The target is a DUF4160 domain-containing protein from Alphaproteobacteria.

Target sequence: MPTIVKIGNIAIQIYADDHNPPHFHVVTPDHEAAVLLDSLELMVGSMDRKSLKAALEWARDNKEQLINEWNRLNP

Starting nanobody, numbered sequentially along the chain: EVQLLESGGGEVQPGGSLRLSCAASGFTVSTSLLSWYRQAPGKQREWVSTIMESGSLSYAESVKGRFTISRDNAKNTLYLQMSSLRAEDTAVYYCATYDYNFRGGRILRKTYYWGQGTLVTVKP

All structures and binding effects here are computed estimates, still to be confirmed by experiment.

## Round 1: Tyr98Val

Tyr98, in the binder's CDR3 loop, only grazed target His19 and Asn20. Replacing it with valine gave a large predicted gain in binding, and this variant became the parent, the design on which further edits were made.

Val98 packed against target His19, and binder Arg106 picked up a contact with target Val27. A compact, branched side chain probably fitted beside the histidine more easily than the bulky ring had.

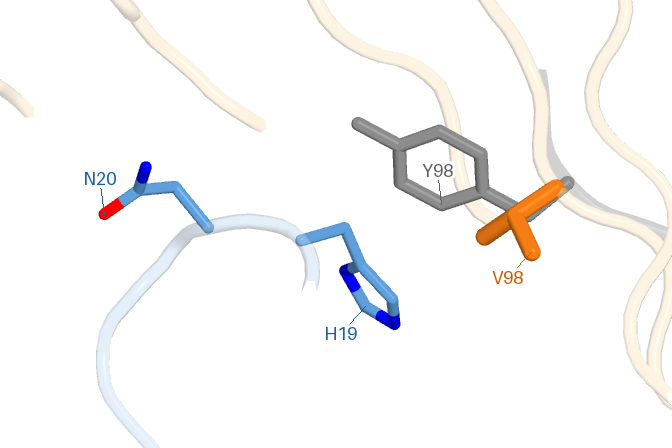
Tyr98Val beside target His19 and Asn20, with the old side chain in gray, the new one in orange and target residues in blue. Only one of the repeated predictions is pictured each time, with dashes for its possible hydrogen bonds; the description keeps to bonds found in a majority of the models.

## Round 2: Ile107Asp

Binder Ile107, also in CDR3, lay against target Glu32 and hydrogen-bonded to it through the binder's backbone. With aspartate here, predicted binding was sharply reduced, and the parent was kept.

The variant could not be placed reliably on the target. Repulsion between neighbouring carboxylates is a plausible cause, as is the loss of isoleucine's nonpolar surface.

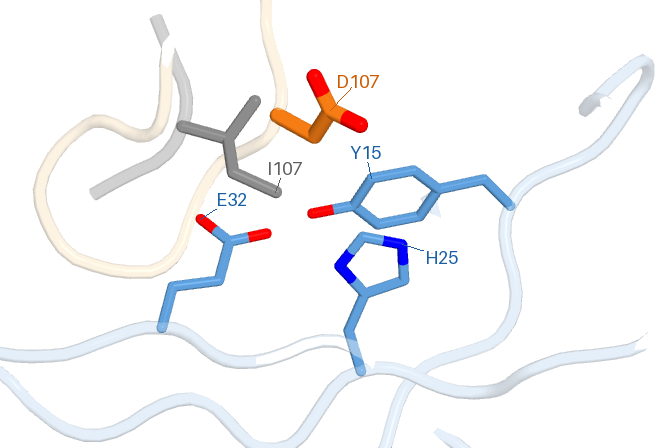
Ile107Asp laid onto the parent's pose, with target Tyr15, His25 and Glu32.

## Round 3: Ile107Lys

The same isoleucine beside target Glu32 was next changed to lysine. This edit was predicted to impair binding severely and was dropped.

Lys107 kept both the packing and the backbone hydrogen bond. However, binder Arg106 lost its salt bridge to target Glu32 and its contact with Val27, bonding instead to the backbone of target Pro29. Although lysine's charge complements glutamate, it may have unsettled the arginine next door.

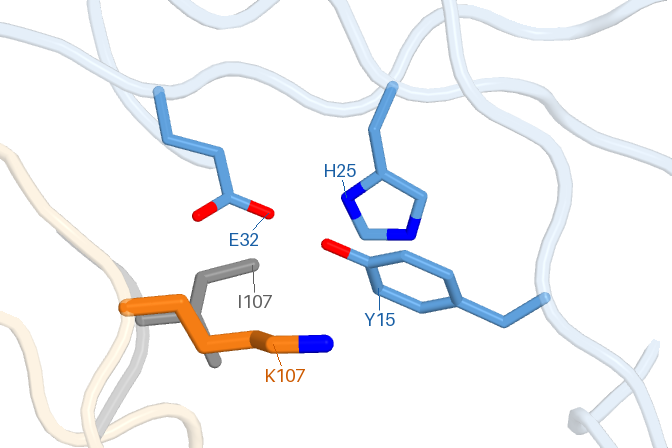
Ile107Lys near target Tyr15, His25 and Glu32.

## Round 4: Tyr112Thr

Tyr112, late in the binder's CDR3, rested against target His19. Threonine in its place left predicted binding essentially unchanged, and the parent stayed as it was.

Thr112 made no lasting contact with the target. The tyrosine's contribution therefore seemed small, perhaps because binder Val98 and Tyr100 also covered that histidine.

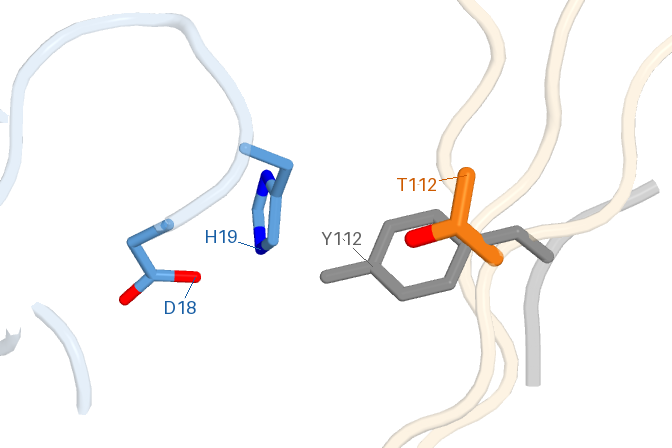
Tyr112Thr with target Asp18 and His19.

## Round 5: Arg106Asn

In the parent, CDR3 residue Arg106 touched target Val27 and His31 and formed a salt bridge with Glu32. When it became asparagine, the modelled interface deteriorated, so the edit was set aside.

Asn106 hydrogen-bonded to the backbone of target His31 and packed against His31 and Glu32. These contacts apparently did not make up for the reach or charge of the longer side chain.

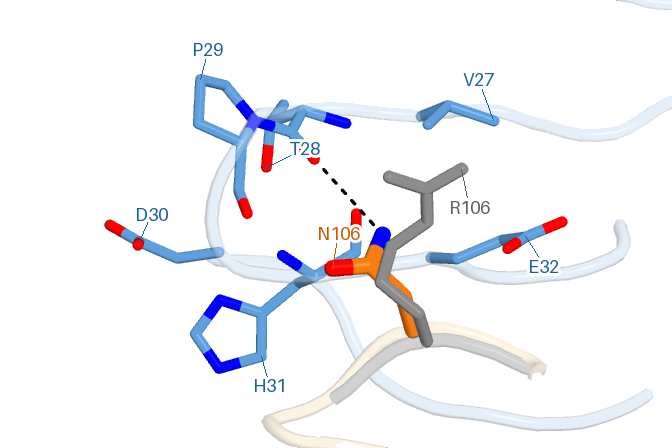
Arg106Asn beside the target stretch from Val27 to Glu32.

## Round 6: Tyr100Gln and Tyr112Thr

Two CDR3 tyrosines changed together. Tyr100, which hydrogen-bonded to target His19 and packed against His19 and Val44, became glutamine, while Tyr112, also against that histidine, became threonine. The result was a large predicted loss, and neither edit was kept.

No dependable binding pose emerged. Because Tyr112Thr alone had been neutral, the likely cause was losing Tyr100, whose broad aromatic surface glutamine cannot supply.

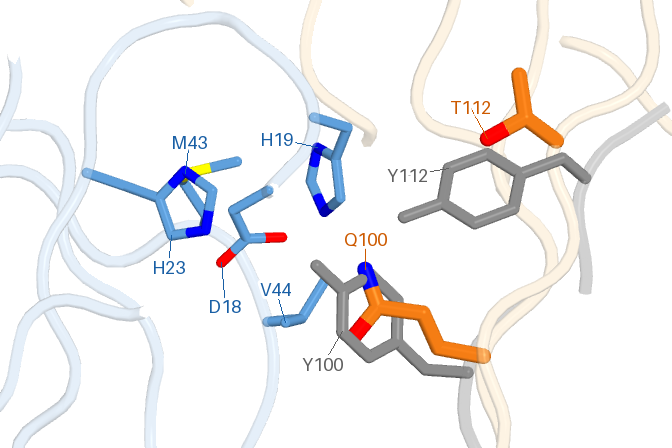
Tyr100Gln and Tyr112Thr with target Asp18, His19, His23, Met43 and Val44.

## Round 7: Gly104Lys

Gly104, in the binder's CDR3, made only glancing contact with target Asp30. Changing it to lysine made no appreciable difference to predicted binding, and glycine was retained.

The lysine also just brushed that aspartate and formed no salt bridge. This position probably lay too far toward the solvent for an added charge to matter.

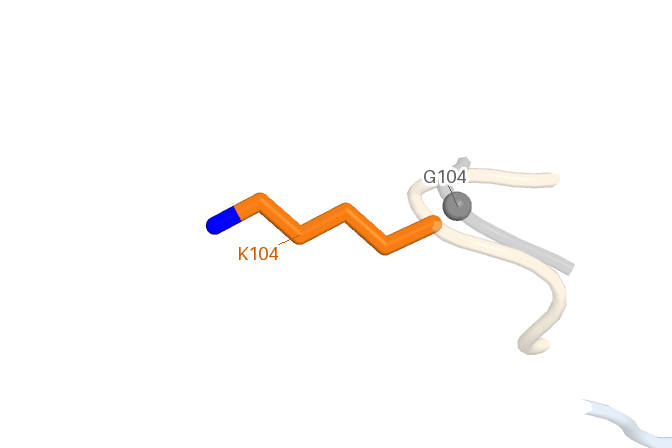
Gly104Lys, with no target residue close enough to be drawn.

## Round 8: Leu33Trp

In the binder's CDR1, Leu33 sat against target Met43. Predicted binding was reduced when tryptophan replaced it, and the parent stood.

Trp33 reached target His19 as well as Met43. Binder Ser54 gained a hydrogen bond to target Glu41, but binder Ser58 lost contact with target Pro21. The large ring may have disturbed the fit of neighbouring CDR2, though the contacts alone do not explain the loss.

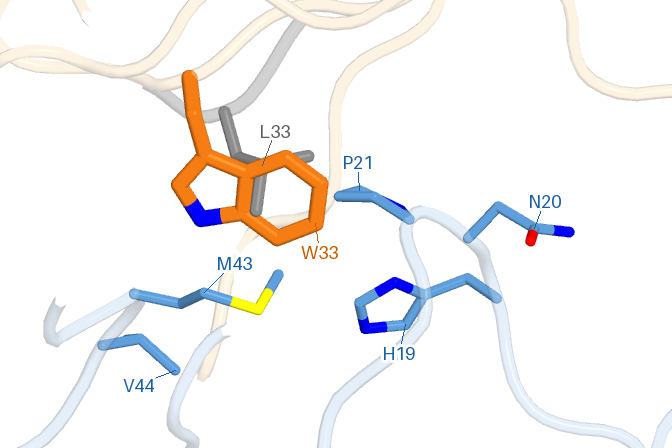
Leu33Trp among target His19, Asn20, Pro21, Met43 and Val44.

## Round 9: Ser58Val and Arg106Leu

Ser58, a CDR2 residue against target Pro21, became valine. At the same time binder Arg106, which touched target Val27 and His31 and paired with Glu32, became leucine. Predicted binding was improved, and both edits passed into the new parent.

Val58 stayed on target Pro21, while Leu106 lay against target Asp30 and His31 with no salt bridge. Valine plausibly suited the nonpolar proline ring, and leucine may have offered packing that asparagine could not. Neither edit was tested alone, so the credit cannot be divided.

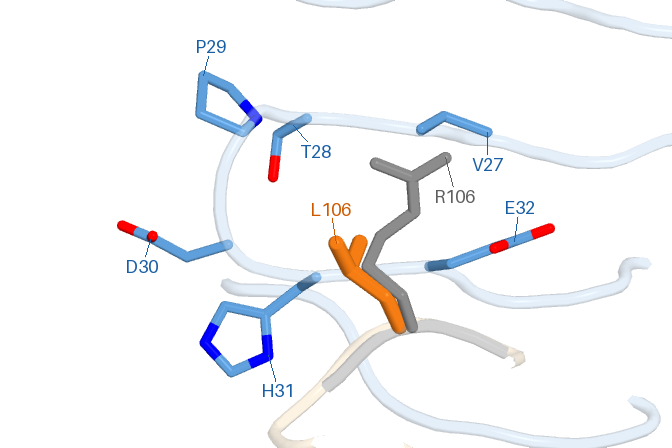
Arg106Leu alongside target residues Val27 through Glu32.

## Round 10: Ser35Gly and Tyr100Pro

Glycine replaced CDR1 residue Ser35, which scarcely reached target Asn20, and proline replaced binder Tyr100, the partner of target His19 and Val44. The modelled interface deteriorated badly, and the pair was discarded.

Neither new residue held a steady target contact, and the binder shifted. Some new packing formed through CDR1 and CDR2, but CDR3 lost contacts with target Gly45 and Asp30 and a backbone hydrogen bond to Glu32. Removing the aromatic ring and constraining the loop could explain this, although Ser35Gly may have contributed.

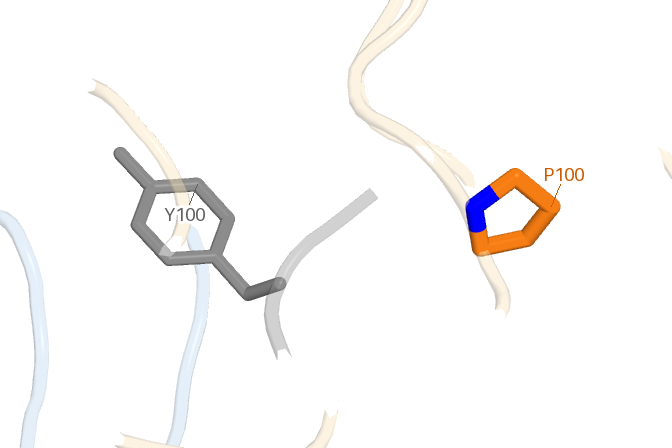
Tyr100Pro, with the parent laid onto the new pose and no target residue near enough to draw.

## Round 11: Met52Ile

Met52, in the binder's CDR2, spanned target Leu36 and Met43. Exchanging it for isoleucine brought a predicted gain, and the variant took over as parent.

Ile52 kept the contact with target Met43, while binder Val58 now reached target Leu36. The shorter, less flexible side chain may have let the two binder residues share this hydrophobic patch more snugly.

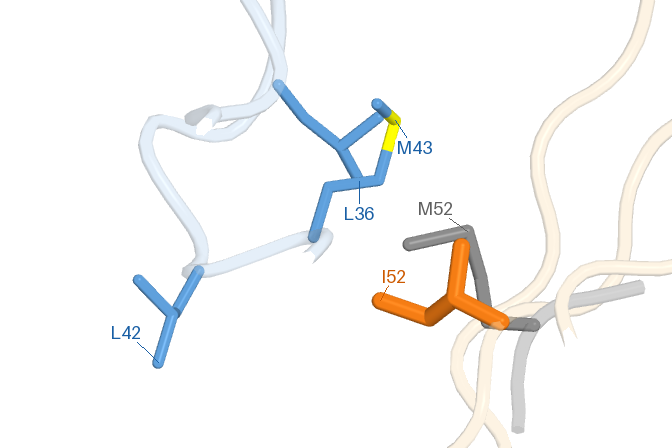
Met52Ile with target Leu36, Leu42 and Met43.

## Round 12: Ile107Arg and Tyr112Asn

Binder Ile107, against target Glu32, became arginine, and binder Tyr112, against target His19, became asparagine. Together they were predicted to impair binding, so neither was carried forward.

Arg107 formed a salt bridge with target Glu32 and a hydrogen bond to target Tyr15, but its backbone no longer bonded to the glutamate. Asn112 only skimmed target His19. Since position 112 had tolerated threonine, the arginine was the likelier cause, despite its attractive new polar contacts.

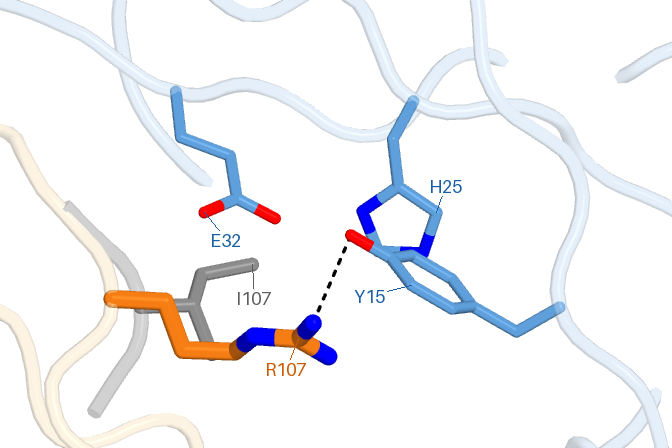
Ile107Arg near target Tyr15, His25 and Glu32.

## Round 13: Tyr100Lys

This time binder Tyr100, with its hydrogen bond to target His19 and its packing against His19 and Val44, was changed alone, to lysine. The predicted loss was large, and the tyrosine stayed.

Lys100 found no stable partner, and binder Phe102 lost its hold on target Val44, although binder Ile52 gained contact with target Leu36. The tyrosine seemed both to engage the target directly and to support the nearby phenylalanine, roles a flexible, charged chain would fill poorly.

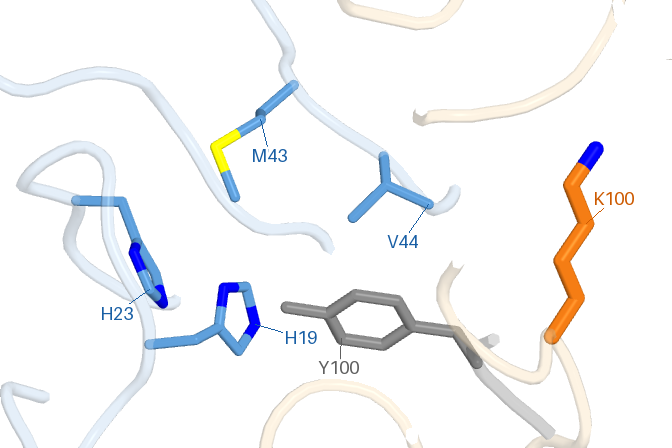
Tyr100Lys with target His19, His23, Met43 and Val44.

## Round 14: Gly105Asp

CDR3 residue Gly105 was joined to target Glu32 by a hydrogen bond between their backbones. With aspartate in its place, predicted binding was about the same, and the edit was not adopted.

Asp105 preserved that bond and added packing and a hydrogen bond with target His31. The cost of bringing a carboxylate near target Asp30 and Glu32 may have cancelled any benefit.

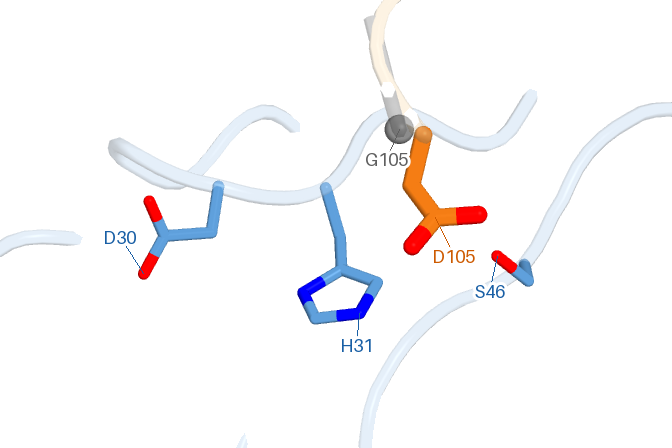
Gly105Asp beside target Asp30, His31 and Ser46.

## Round 15: Ile52Phe and Leu106Arg

Binder Ile52, on target Met43, became phenylalanine, while binder Leu106, on target Asp30 and His31, returned to arginine. Predicted binding was greatly reduced, and the parent was kept.

Phe52 touched target Pro21, Leu36 and Met43, while binder Val58 lost its contact with that leucine. Arg106 recovered its earlier packing and its salt bridge to target Glu32. The ring may have crowded the hydrophobic patch, but its effect cannot be separated from that of giving up Leu106.

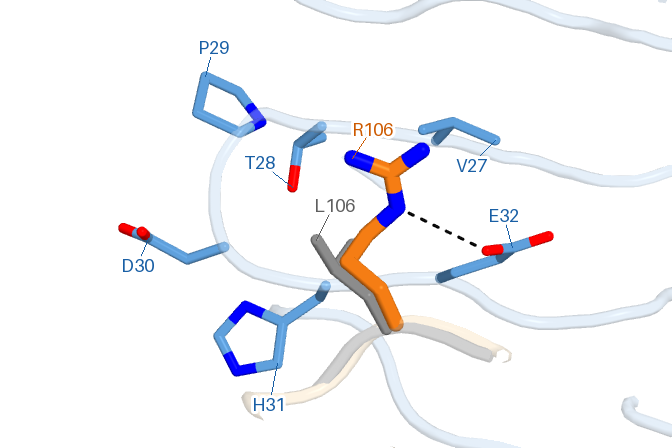
Leu106Arg with the target segment from Val27 to Glu32.

## Round 16: Ile107Asn and Tyr112Thr

Asparagine replaced binder Ile107 at target Glu32, and threonine replaced binder Tyr112 at target His19. The modelled interface deteriorated, and both edits were dropped.

Asn107 hardly met the glutamate and lacked the backbone hydrogen bond, while Thr112 had no persistent contact. Tyr112Thr had been neutral in an earlier parent, which pointed to position 107. Acidic, basic and neutral polar replacements had all accompanied losses there, suggesting that isoleucine's hydrophobic, branched shape mattered.

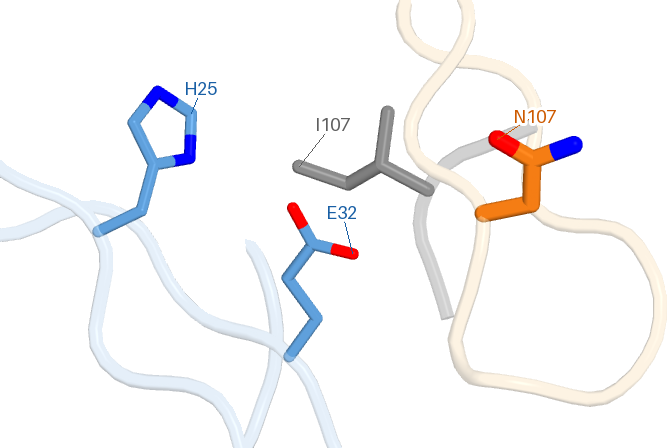
Ile107Asn next to target His25 and Glu32.

## Round 17: Tyr100Gly and Tyr112Val

Two binder tyrosines on target His19 changed: Tyr100, which also touched target Val44, became glycine, and Tyr112 became valine. A large predicted loss followed, leaving the parent in place.

Neither replacement kept a steady contact. The binder moved, separating its Leu106 from target Asp30 and breaking the backbone hydrogen bond from its Ile107 to target Glu32. This fitted the idea that Tyr100 anchored CDR3, though valine at 112 was never tested alone.

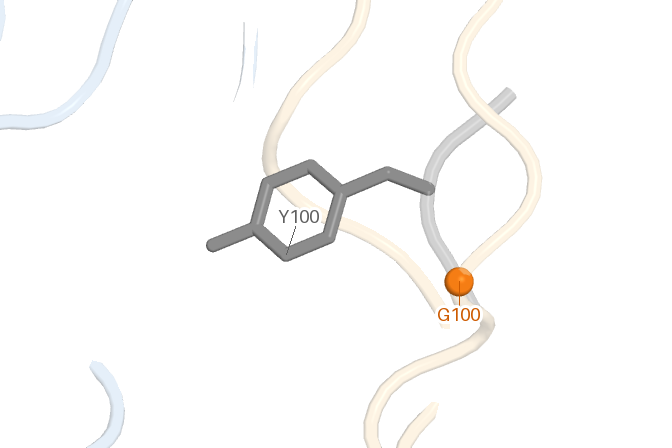
Tyr100Gly, with the parent overlaid on the new pose and no target residue within drawing range.

## Round 18: Thr50Phe

Thr50, in the binder's CDR2, rested on target Pro21. Phenylalanine here was predicted to impair binding and was not kept.

Phe50 contacted target Pro21 and Met43. Binder Ile52 switched from target Met43 to Leu36, which binder Val58 no longer reached. The added bulk probably displaced neighbours that already fitted well.

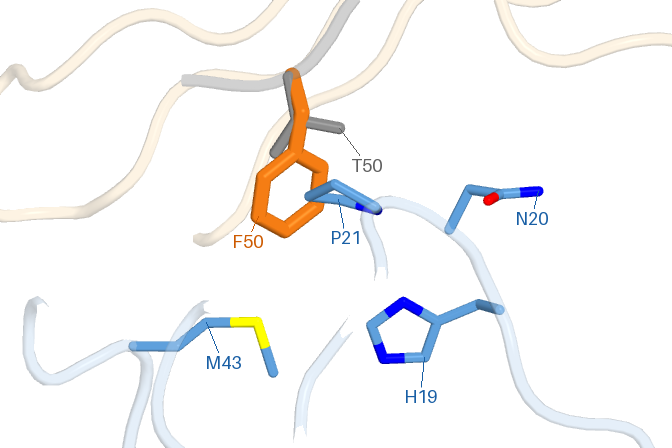
Thr50Phe with target His19, Asn20, Pro21 and Met43.

## The final design and what the target wants

The best design came from round 11 and carried Met52Ile, Ser58Val, Tyr98Val and Arg106Leu. Its predicted binding was greatly improved over the start, and its interface was modelled with confidence.

Final sequence: EVQLLESGGGEVQPGGSLRLSCAASGFTVSTSLLSWYRQAPGKQREWVSTIIESGSLVYAESVKGRFTISRDNAKNTLYLQMSSLRAEDTAVYYCATVDYNFRGGLILRKTYYWGQGTLVTVKP

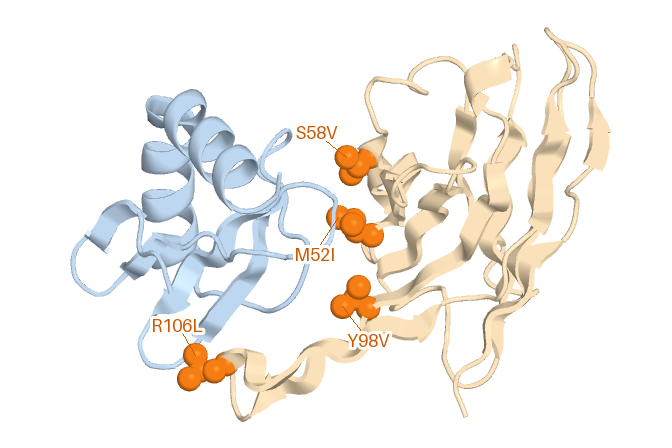
The final complex, with the target in pale blue, the binder in pale orange and side chains that differ from the start as orange spheres.

Around target His19 and Val44, the predictions favored a compact valine at binder position 98 and tyrosine at 100. Every variant lacking Tyr100 showed a large predicted loss. On the hydrophobic surface of target Pro21, Leu36 and Met43, they favored modest, branched side chains: binder Leu33, Thr50, Ile52 and Val58. Along target Asp30 to Glu32, they favored nonpolar Leu106 and Ile107 on the binder, with backbone hydrogen bonds from its positions 105 and 107. Val58 and Leu106 earned their places only as a pair.

Other binder contacts persisted but were never varied: Trp47 on target Asn20 to Pro22, Ser56 on target Glu41, Phe102 on target Val44 and Gly45, and Lys110 on target Asp18. Binder positions 104, 105 and 112 each tolerated a substitution without predicted benefit.

The predictions argued against large aromatics at binder positions 33, 50 and possibly 52, asparagine at 106, and polar or charged residues at 107, even when their charge complemented the target's.